Mutations in a minibinder against NusG

The target is the antitermination factor NusG from Spirochaetota.

Target sequence, possibly one domain of the protein: MNYYSMQVITRQEKRFMQLAENAIAQFEKEQGVEITGKLLWPRRSLKIRKRGKTTQEQAPIFPGYLFWQAESLEPEVYWLLKRNSGFIRFLKSNYDIEPLTGASKELLVHFLNYGEVVGTSTVTFGTGDRIVVLSGPMKGLEGNIRKVNKRKGRAKIELMLYEQSFLIDFAFDGIKKAEGKEHE

Starting binder sequence: MSEQLRAIRRFTREFERRPPRYFGGDPRRADDERRKRRLRDDLRRDFGRLFDDPEDFTNVFSILIEKFRQRQ

Backbone model:
């Protein structure tokens, strides 16, 4: 299974996805074929408090990036994706379209294992307020945590996709250790 | 855009016929820049004008070379 990264205009990911999926569906209908690949938009869910209300809002994990999941990139799919408004380029470049490999692929697959929209991690706090990730999408990314906001339940994590750096907030819920409790 | 898709299909079909002539059936010879350039130049002469966007020819060629390399 391969993943082909494409850059689109930031904040236009959803619209681009709708256009591209419509173009692919029309091609499938007109040609009597099935395109087996899938366009992915990895996102995270965050709790947003506004006017005393708490809501769940989604934001991209890699702003401006979408991923084509397939065994290979087909020439027709290349055109059906790139022709839509908001398309910028494939990675690594338009002249060197390669699937993700190495750490970048592992990072994408890590989030996809939690689903296309990742939720809240469960954490606890150790000595000196050191965050300990017990479960969830932040697990395994502890070394990339750059800032923790305990009050909002957010950890700012540095992510690398090839040479592109992202600094992204992920939600967590803290659990307290049982008081007067367990010997460890 | 069925015309551009038709151009891509024609190019793909012709590309699939040519690699043995240029690479001797060995997918790893596709890394040979001289052989790859000769194939690309021949295909550009034959199909380059069918693409409204010249980058589409280059990108489709790159896609097809990578697929040929992966066949083993």
């Amino acid at each position: 299974m391969n993943y082909y990264s494409m850059q689109v205009i930031t904040r236009q990911e959803k619209r681009f996805m709708q256009l591209a999926e419509n173009a692919i569906a029309q091609f499938e209908k007109e040609q009597g074929v099935e395109i087996t690949g899938k366009l992915l938009w990895p996102r995270r869910s965050l709790k947003i408090r506004k006017r005393g209300k708490t809501t769940q809002e989604q934001a991209p994990i890699f702003p401006g990036y979408l991923f084509w999941q397939a065994e290979s990139l087909e020439p027709e799919v290349y055109w059906l994706l790139k022709r839509n408004s908001g398309f910028i380029r494939f990675l690594k470049s338009n002249y060197d379209i390669e699937p993700l490999t190495g750490a970048s692929k592992e990072l994408l697959v890590h989030f996809l294992n939690y689903g296309e929209v990742v939720g809240t991690s469960t954490v606890t706090f150790g000595t000196g307020d050191r965050i300990v990730v017990l479960s969830g999408p932040m697990k395994g990314l502890e070394g990339n945590i750059r800032k923790v906001n305990k009050r909002k339940g957010r950890a700012k994590i540095e992510l690398m996709l090839y040479e592109q750096s992202f600094l992204i907030d992920f939600a967590f819920d803290g659990i307290k250790k049982a008081e007067g409790k367990e010997h460890e | 855009m069925s015309e551009q898709l038709r151009a891509i299909r024609r190019f793909t079909r012709e590309f699939e016929r040519r690699p043995p002539r240029y690479f001797g059936g060995d997918p790893r010879r596709a890394d040979d820049e001289r052989r790859k350039r000769r194939l690309r130049d021949d295909l550009r002469r034959d199909f380059g004008r069918l693409f409204d966007d010249p980058e589409d020819f280059t990108n489709v060629f790159s896609i097809l070379i990578e697929k040929f390399r992966q066949r083993q």

All structures and binding outcomes here are computed predictions, and none has been measured in an assay.

Candidate 1. Predicted binding strength for S62Q+K67R seems level with the starting design. Both mutations lie in binder helix 4. Ser62 hydrogen-bonds to the backbone of target Tyr95, whereas Gln62 finds no lasting partner. Binder Arg67 keeps the lysine's salt bridge to target Glu74 but drops its hydrogen bond to Ser72. Binder Thr58 and Ile63 also lose touch with target Tyr95 and Ile97, respectively. The lost contacts appear dispensable, but nothing is gained, and the starting design remains the best design so far.

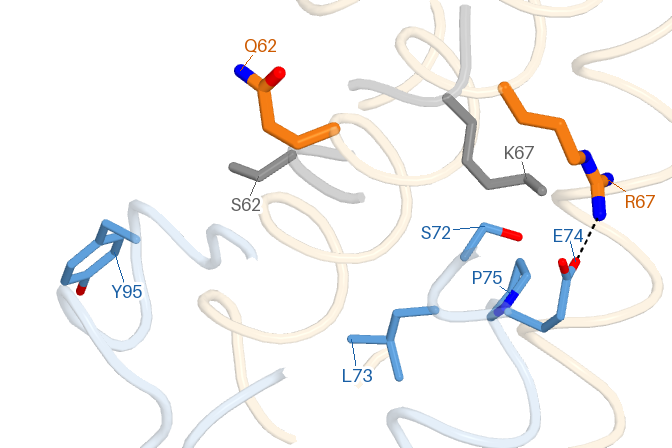
S62Q+K67R near target Ser72, Glu74 and Tyr95, with old side chains in gray, new ones in orange and target residues in blue. Here and below, any dashes link polar atoms that lie close in one sampled model; a bond that most other predictions lack is treated as absent in the text.

Candidate 2. Under I8T+D56F, the computed affinity moves sharply downward. Before mutation, Ile8 in binder helix 1 rests against target Pro75, Glu76 and Trp79, while Asp56 in helix 4 hydrogen-bonds to target Tyr78 and pairs with Lys82. The mutant cannot be placed reliably on the target, so its contacts are unknown. Threonine offers less nonpolar surface, and phenylalanine cannot supply the aspartate's polar bonds, so either mutation could be responsible. Neither is kept.

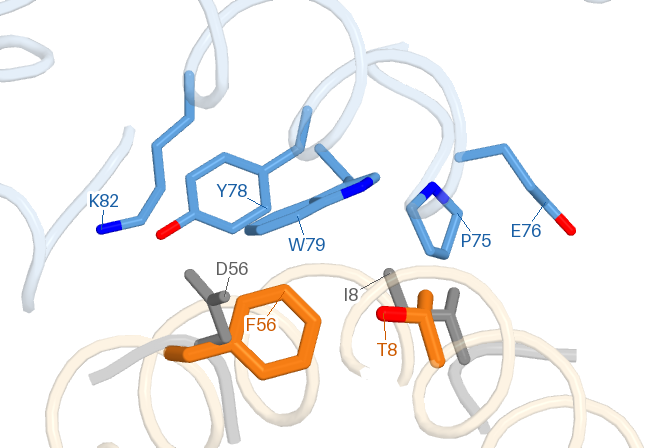
I8T+D56F with target Pro75, Glu76, Tyr78, Trp79 and Lys82.

Candidate 3. In silico, the affinity of E55R+K67L is on par with the best design so far. Binder position 55, in helix 4, leans on target Tyr95 with either charge. Leu67 trades the lysine's polar bonds for packing against target Glu74 and Pro75. Binder Ile63 gains contact with target Glu74 and loses Ile97, and binder Ser62 loses its hydrogen bond. Both mutated positions seem tolerant, although opposing effects could cancel. The pair is not carried forward.

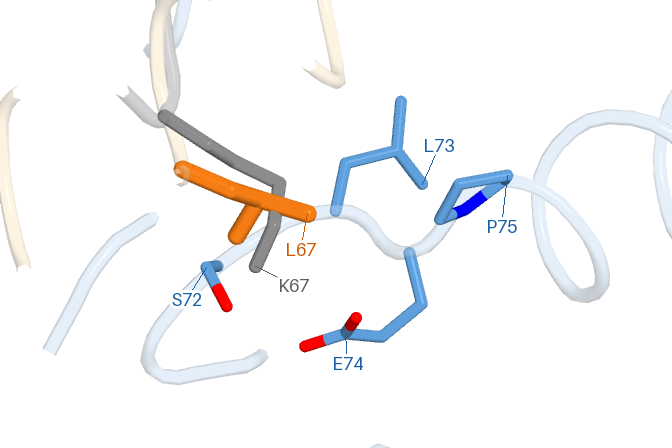
K67L beside target Ser72, Leu73, Glu74 and Pro75.

Candidate 4. Modeling suggests that, upon I8F+E55F, the binder loses a great deal of affinity. Phe8 touches target Tyr78 and Trp79, giving up the isoleucine's contact with Pro75 and Glu76. Phe55 lies against target Asn94 as well as Tyr95. A rigid ring may fit poorly in the space that binder Ile8 fills, but this pair does not separate the two effects. Both mutations are dropped.

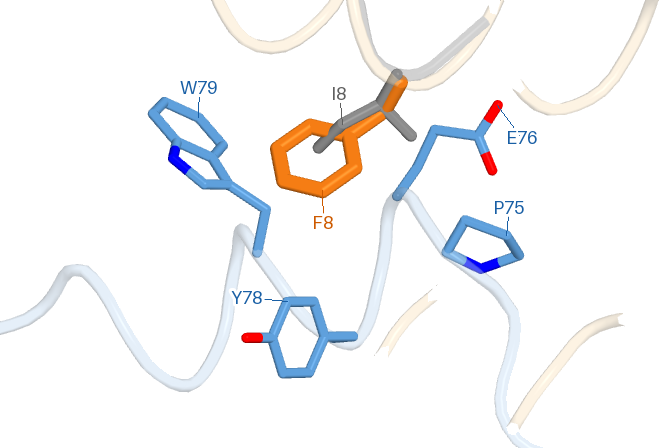
I8F among target Pro75, Glu76, Tyr78 and Trp79.

Candidate 5. Predicted binding strength for L5E+D53R seems lower than for the best design so far. Leu5 in binder helix 1 nestles against target Phe27, Glu76 and Trp79, of which Glu5 retains only Trp79. In a binder loop, Asp53 forms a salt bridge with target Lys82, whereas Arg53 brings a positive charge close to that lysine. Lost hydrophobic packing and charge repulsion are both plausible causes, and the pair is set aside.

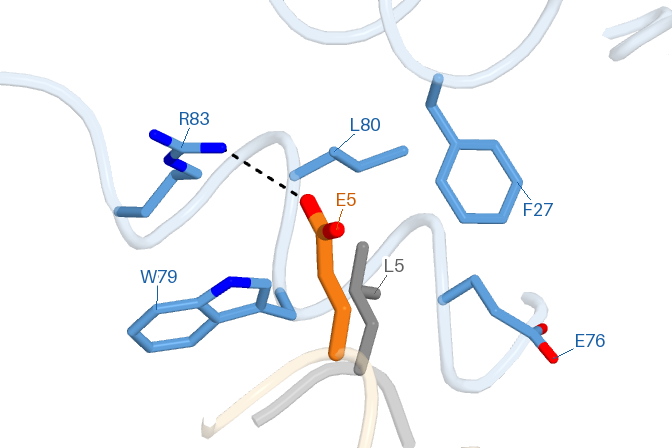
L5E with target Phe27, Glu76, Trp79, Leu80 and Arg83.

Candidate 6. Under D56V+K67Y, the modeled affinity moves downward. Val56 touches target Trp79 and Lys82, but cannot reproduce the aspartate's hydrogen bond to Tyr78 or salt bridge to Lys82. Tyr67 only grazes target Ser72 and Glu74, and binder Ile63 parts from target Ile97. Since candidate 3 gives up the polar bonds of Lys67 without evident cost, losing Asp56 is the likelier cause, though that is an inference. Neither mutation is retained.

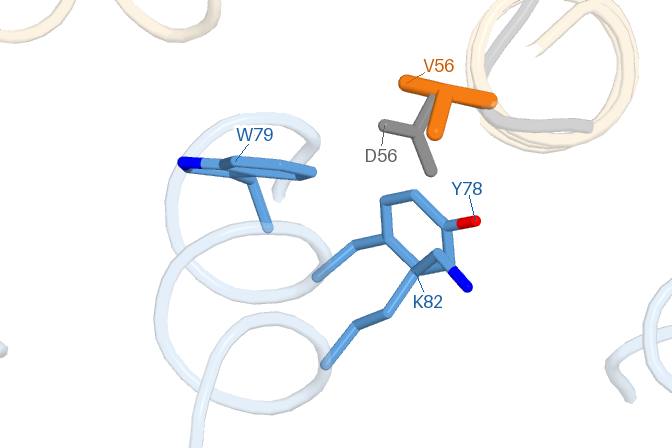
D56V next to target Tyr78, Trp79 and Lys82.

Candidate 7. In silico, the affinity of I8G declines relative to the best design so far. Without a side chain, binder position 8 loses target Pro75 and Glu76 and merely brushes Trp79. Contacts shift elsewhere too: binder Phe51 reaches target Trp79, and binder Glu55 and Asn59 engage target Lys92, while binder Thr58, Ser62 and Ile63 lose contacts around target Tyr95 and Ile97. This single mutation shows that Ile8 matters to the prediction, probably through its nonpolar fit, though glycine may also loosen the helix. Ile8 stays.

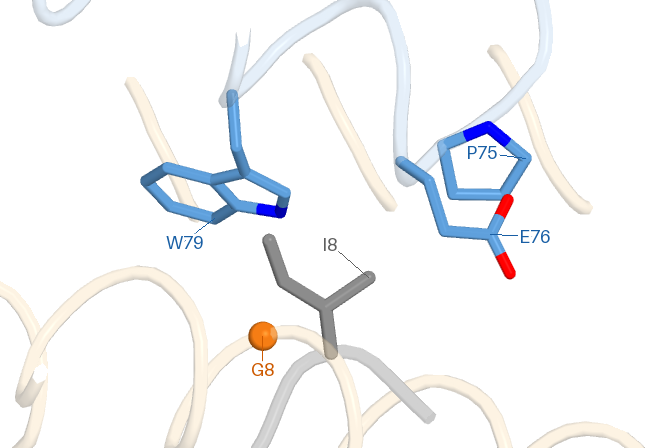
I8G facing target Pro75, Glu76 and Trp79.

Candidate 8. Modeling suggests that N59E+L64I costs the binder much of its affinity. In binder helix 4, Asn59 hydrogen-bonds to target Tyr78 and the Asn94 backbone and touches Ile97. Glu59 still bonds to Tyr78 and Asn94, but leaves Ile97, touches Tyr95 and pairs with target Lys82. Meanwhile, binder Asp53 loses its bridge to that lysine, and binder Asp56 loses its hold on Tyr78. Ile64 meets target Pro75 as the leucine does. The added carboxylate may disrupt the existing polar network, although L64I cannot be excluded as a cause. New contacts from binder Met1, Leu5 and Phe51 do not compensate, and the pair is discarded.

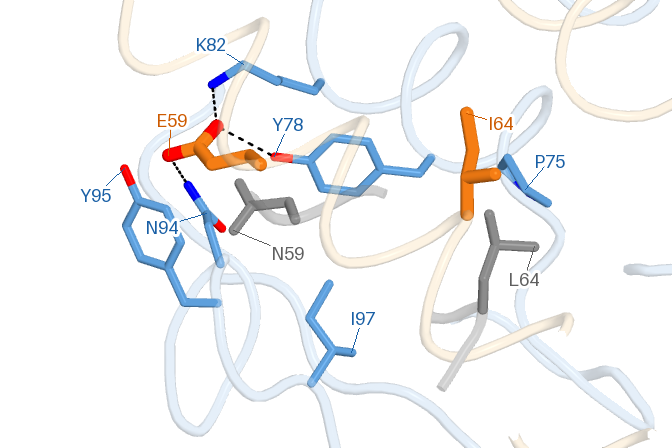
N59E+L64I with target Pro75, Tyr78, Lys82, Asn94, Tyr95 and Ile97.

Candidate 9. Predicted binding strength for E66Y seems higher than for the best design so far. Glu66 in binder helix 4 has no stable contact with the target, whereas Tyr66 lies against target Glu98 and Pro99. Binder Ser62 also gains a hydrogen bond to the backbone of target Ile97. Aromatic rings sit well against proline, so the tyrosine probably extends the interface, and removing a negative charge near Glu98 may help too. E66Y is carried forward.

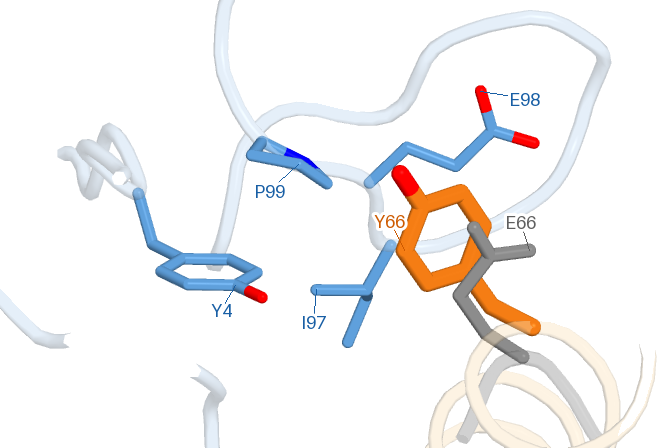
E66Y with target Tyr4, Ile97, Glu98 and Pro99.

Candidate 10. Under T58D, the computed affinity stays about where it is. In the design carrying E66Y, Thr58 of binder helix 4 makes no persistent target contact. Asp58 settles against target Tyr95, but that added contact is apparently too little to matter alone. The best design so far still carries only E66Y.

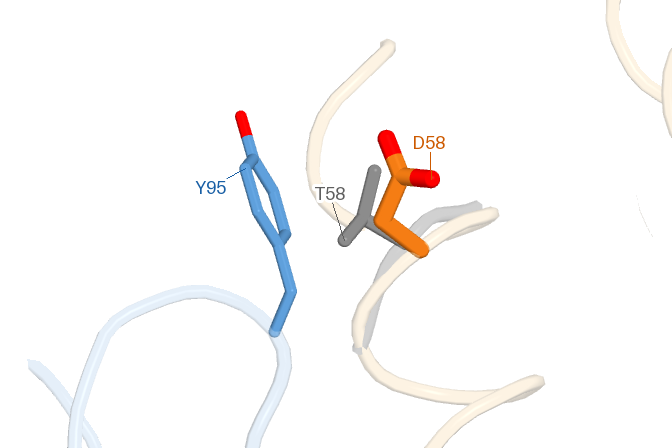
T58D beside target Tyr95.

Candidate 11. In silico, the affinity of P19E+T58D improves over the best design so far. Asp58 again touches target Tyr95, and binder Arg69 gains a salt bridge to target Glu98. Position 19, in binder helix 1, has no lasting target contact as either proline or glutamate. Comparison with candidate 10 points to P19E, alone or in concert with T58D. Replacing a proline could steady the helix, but the contacts at that position offer no explanation. Both mutations are kept alongside E66Y.

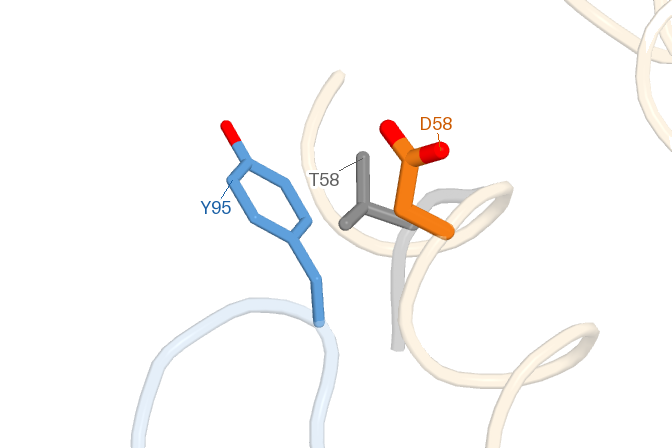
The T58D mutation of this pair, with target Tyr95.

Candidate 12. Modeling suggests that, upon N59Y, the binder loses affinity. In the best design so far, Asn59 hydrogen-bonds to target Tyr78 and the backbone of Tyr95. Tyr59 presses against target Tyr78, Asn94, Tyr95 and Ile97 without those bonds, and binder Asp56 loses its packing against target Lys82. Broader contact seems a poor substitute here for a small, well-placed amide, and Asn59 is retained.

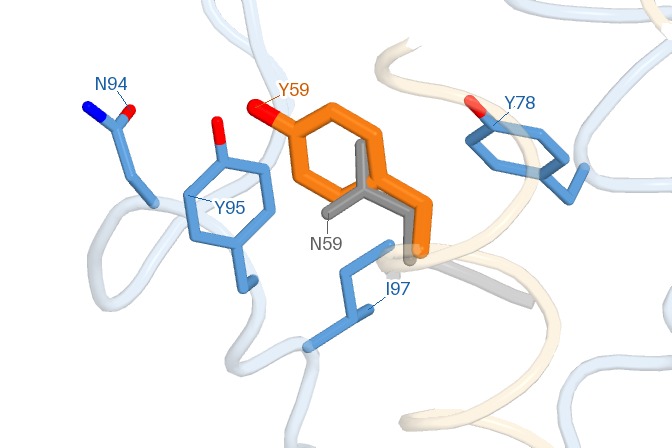
N59Y among target Tyr78, Asn94, Tyr95 and Ile97.

Candidate 13. Predicted binding strength for E55Q seems level with the best design so far. Binder Glu55 now hydrogen-bonds to target Asn94, while Gln55 only skims target Tyr78 and Tyr95. Neither that bond nor the negative charge appears important, in keeping with candidate 3. The mutation is not adopted.

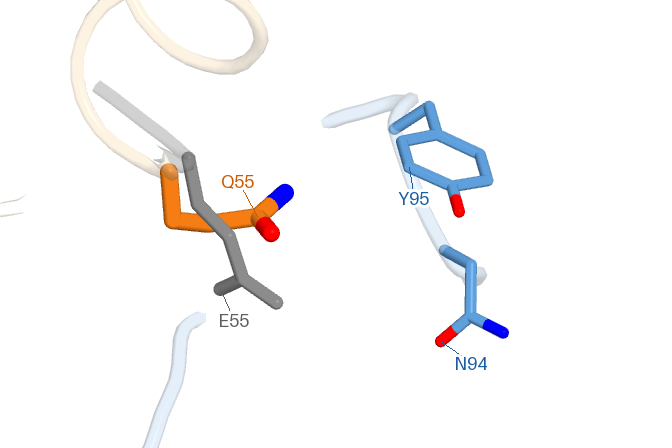
E55Q near target Asn94 and Tyr95.

Candidate 14. Under K67Q, the modeled affinity is essentially unchanged. Binder Lys67 forms a salt bridge with target Glu74, whereas Gln67 hydrogen-bonds to the backbone of target Leu73. Either the exchange is an even one or this position contributes little. Lys67 stays.

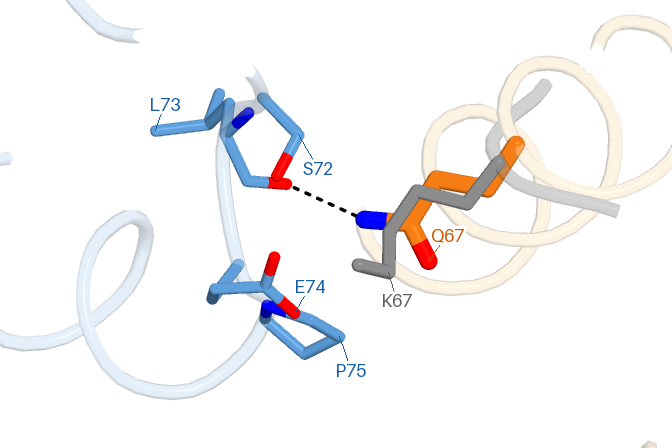
K67Q with target Ser72, Leu73, Glu74 and Pro75.

Candidate 15. In silico, the affinity of K67Q+Q72R is on par with the best design so far. Gln67 again replaces the salt bridge with a bond to the backbone of target Leu73. The binder's last residue, at position 72, does not engage the target consistently as glutamine or arginine. Binder Met1 picks up target Gln31, while binder Arg69 loses its bridge to target Glu98, which suggests that this bridge is not essential. The pair is not kept.

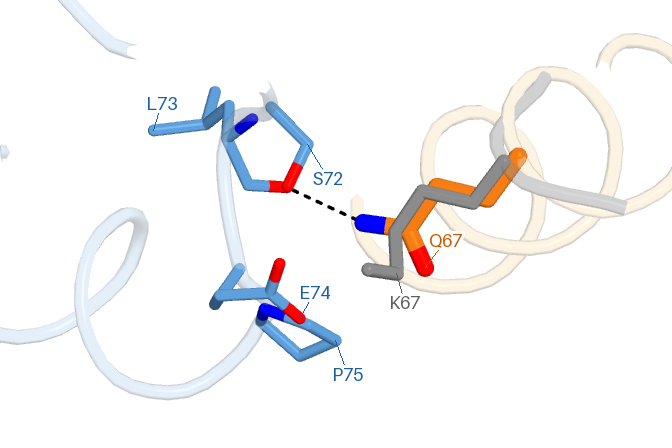
The K67Q mutation of this pair, near target Ser72, Leu73, Glu74 and Pro75.

The best design overall is candidate 11, which carries P19E+T58D+E66Y. It is predicted to bind far better than the starting design, and its interface is modeled with confidence.

Final binder sequence: MSEQLRAIRRFTREFERREPRYFGGDPRRADDERRKRRLRDDLRRDFGRLFDDPEDFDNVFSILIYKFRQRQ

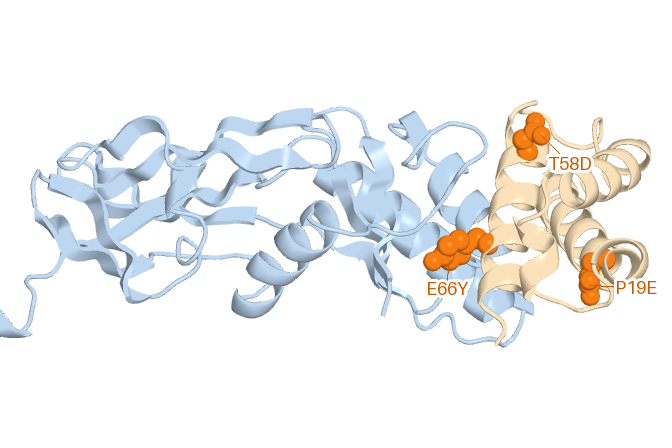
The whole final complex, with the target in pale blue, the binder in pale orange and the side chains of P19E+T58D+E66Y as orange spheres.

The predictions favor a binder that covers target Phe27, Pro75 and Trp79 with aliphatic side chains from helix 1, namely Ile8 and, on less direct evidence, Leu5. From helix 4, binder Val60, Ile63 and Leu64 continue this nonpolar surface around target Pro75 and Tyr78. Beside it, the predictions favor a compact polar network, with binder Asn59 and Asp56 bonding to target Tyr78, and binder Asp53 and Asp56 pairing with target Lys82. They also favor an aromatic tyrosine at binder position 66, against target Glu98 and Pro99, and binder Glu19 together with Asp58. Binder positions 55 and 67 accept several substitutions without predicted gain.

The clearest things to avoid are stripping the side chain from binder Ile8 and replacing Asn59 with a bulky ring. On the evidence of paired mutations only, the predictions also disfavor threonine or phenylalanine at binder position 8, a negative charge at 5 or 59, a hydrophobic residue at 56, and a positive charge facing target Lys82.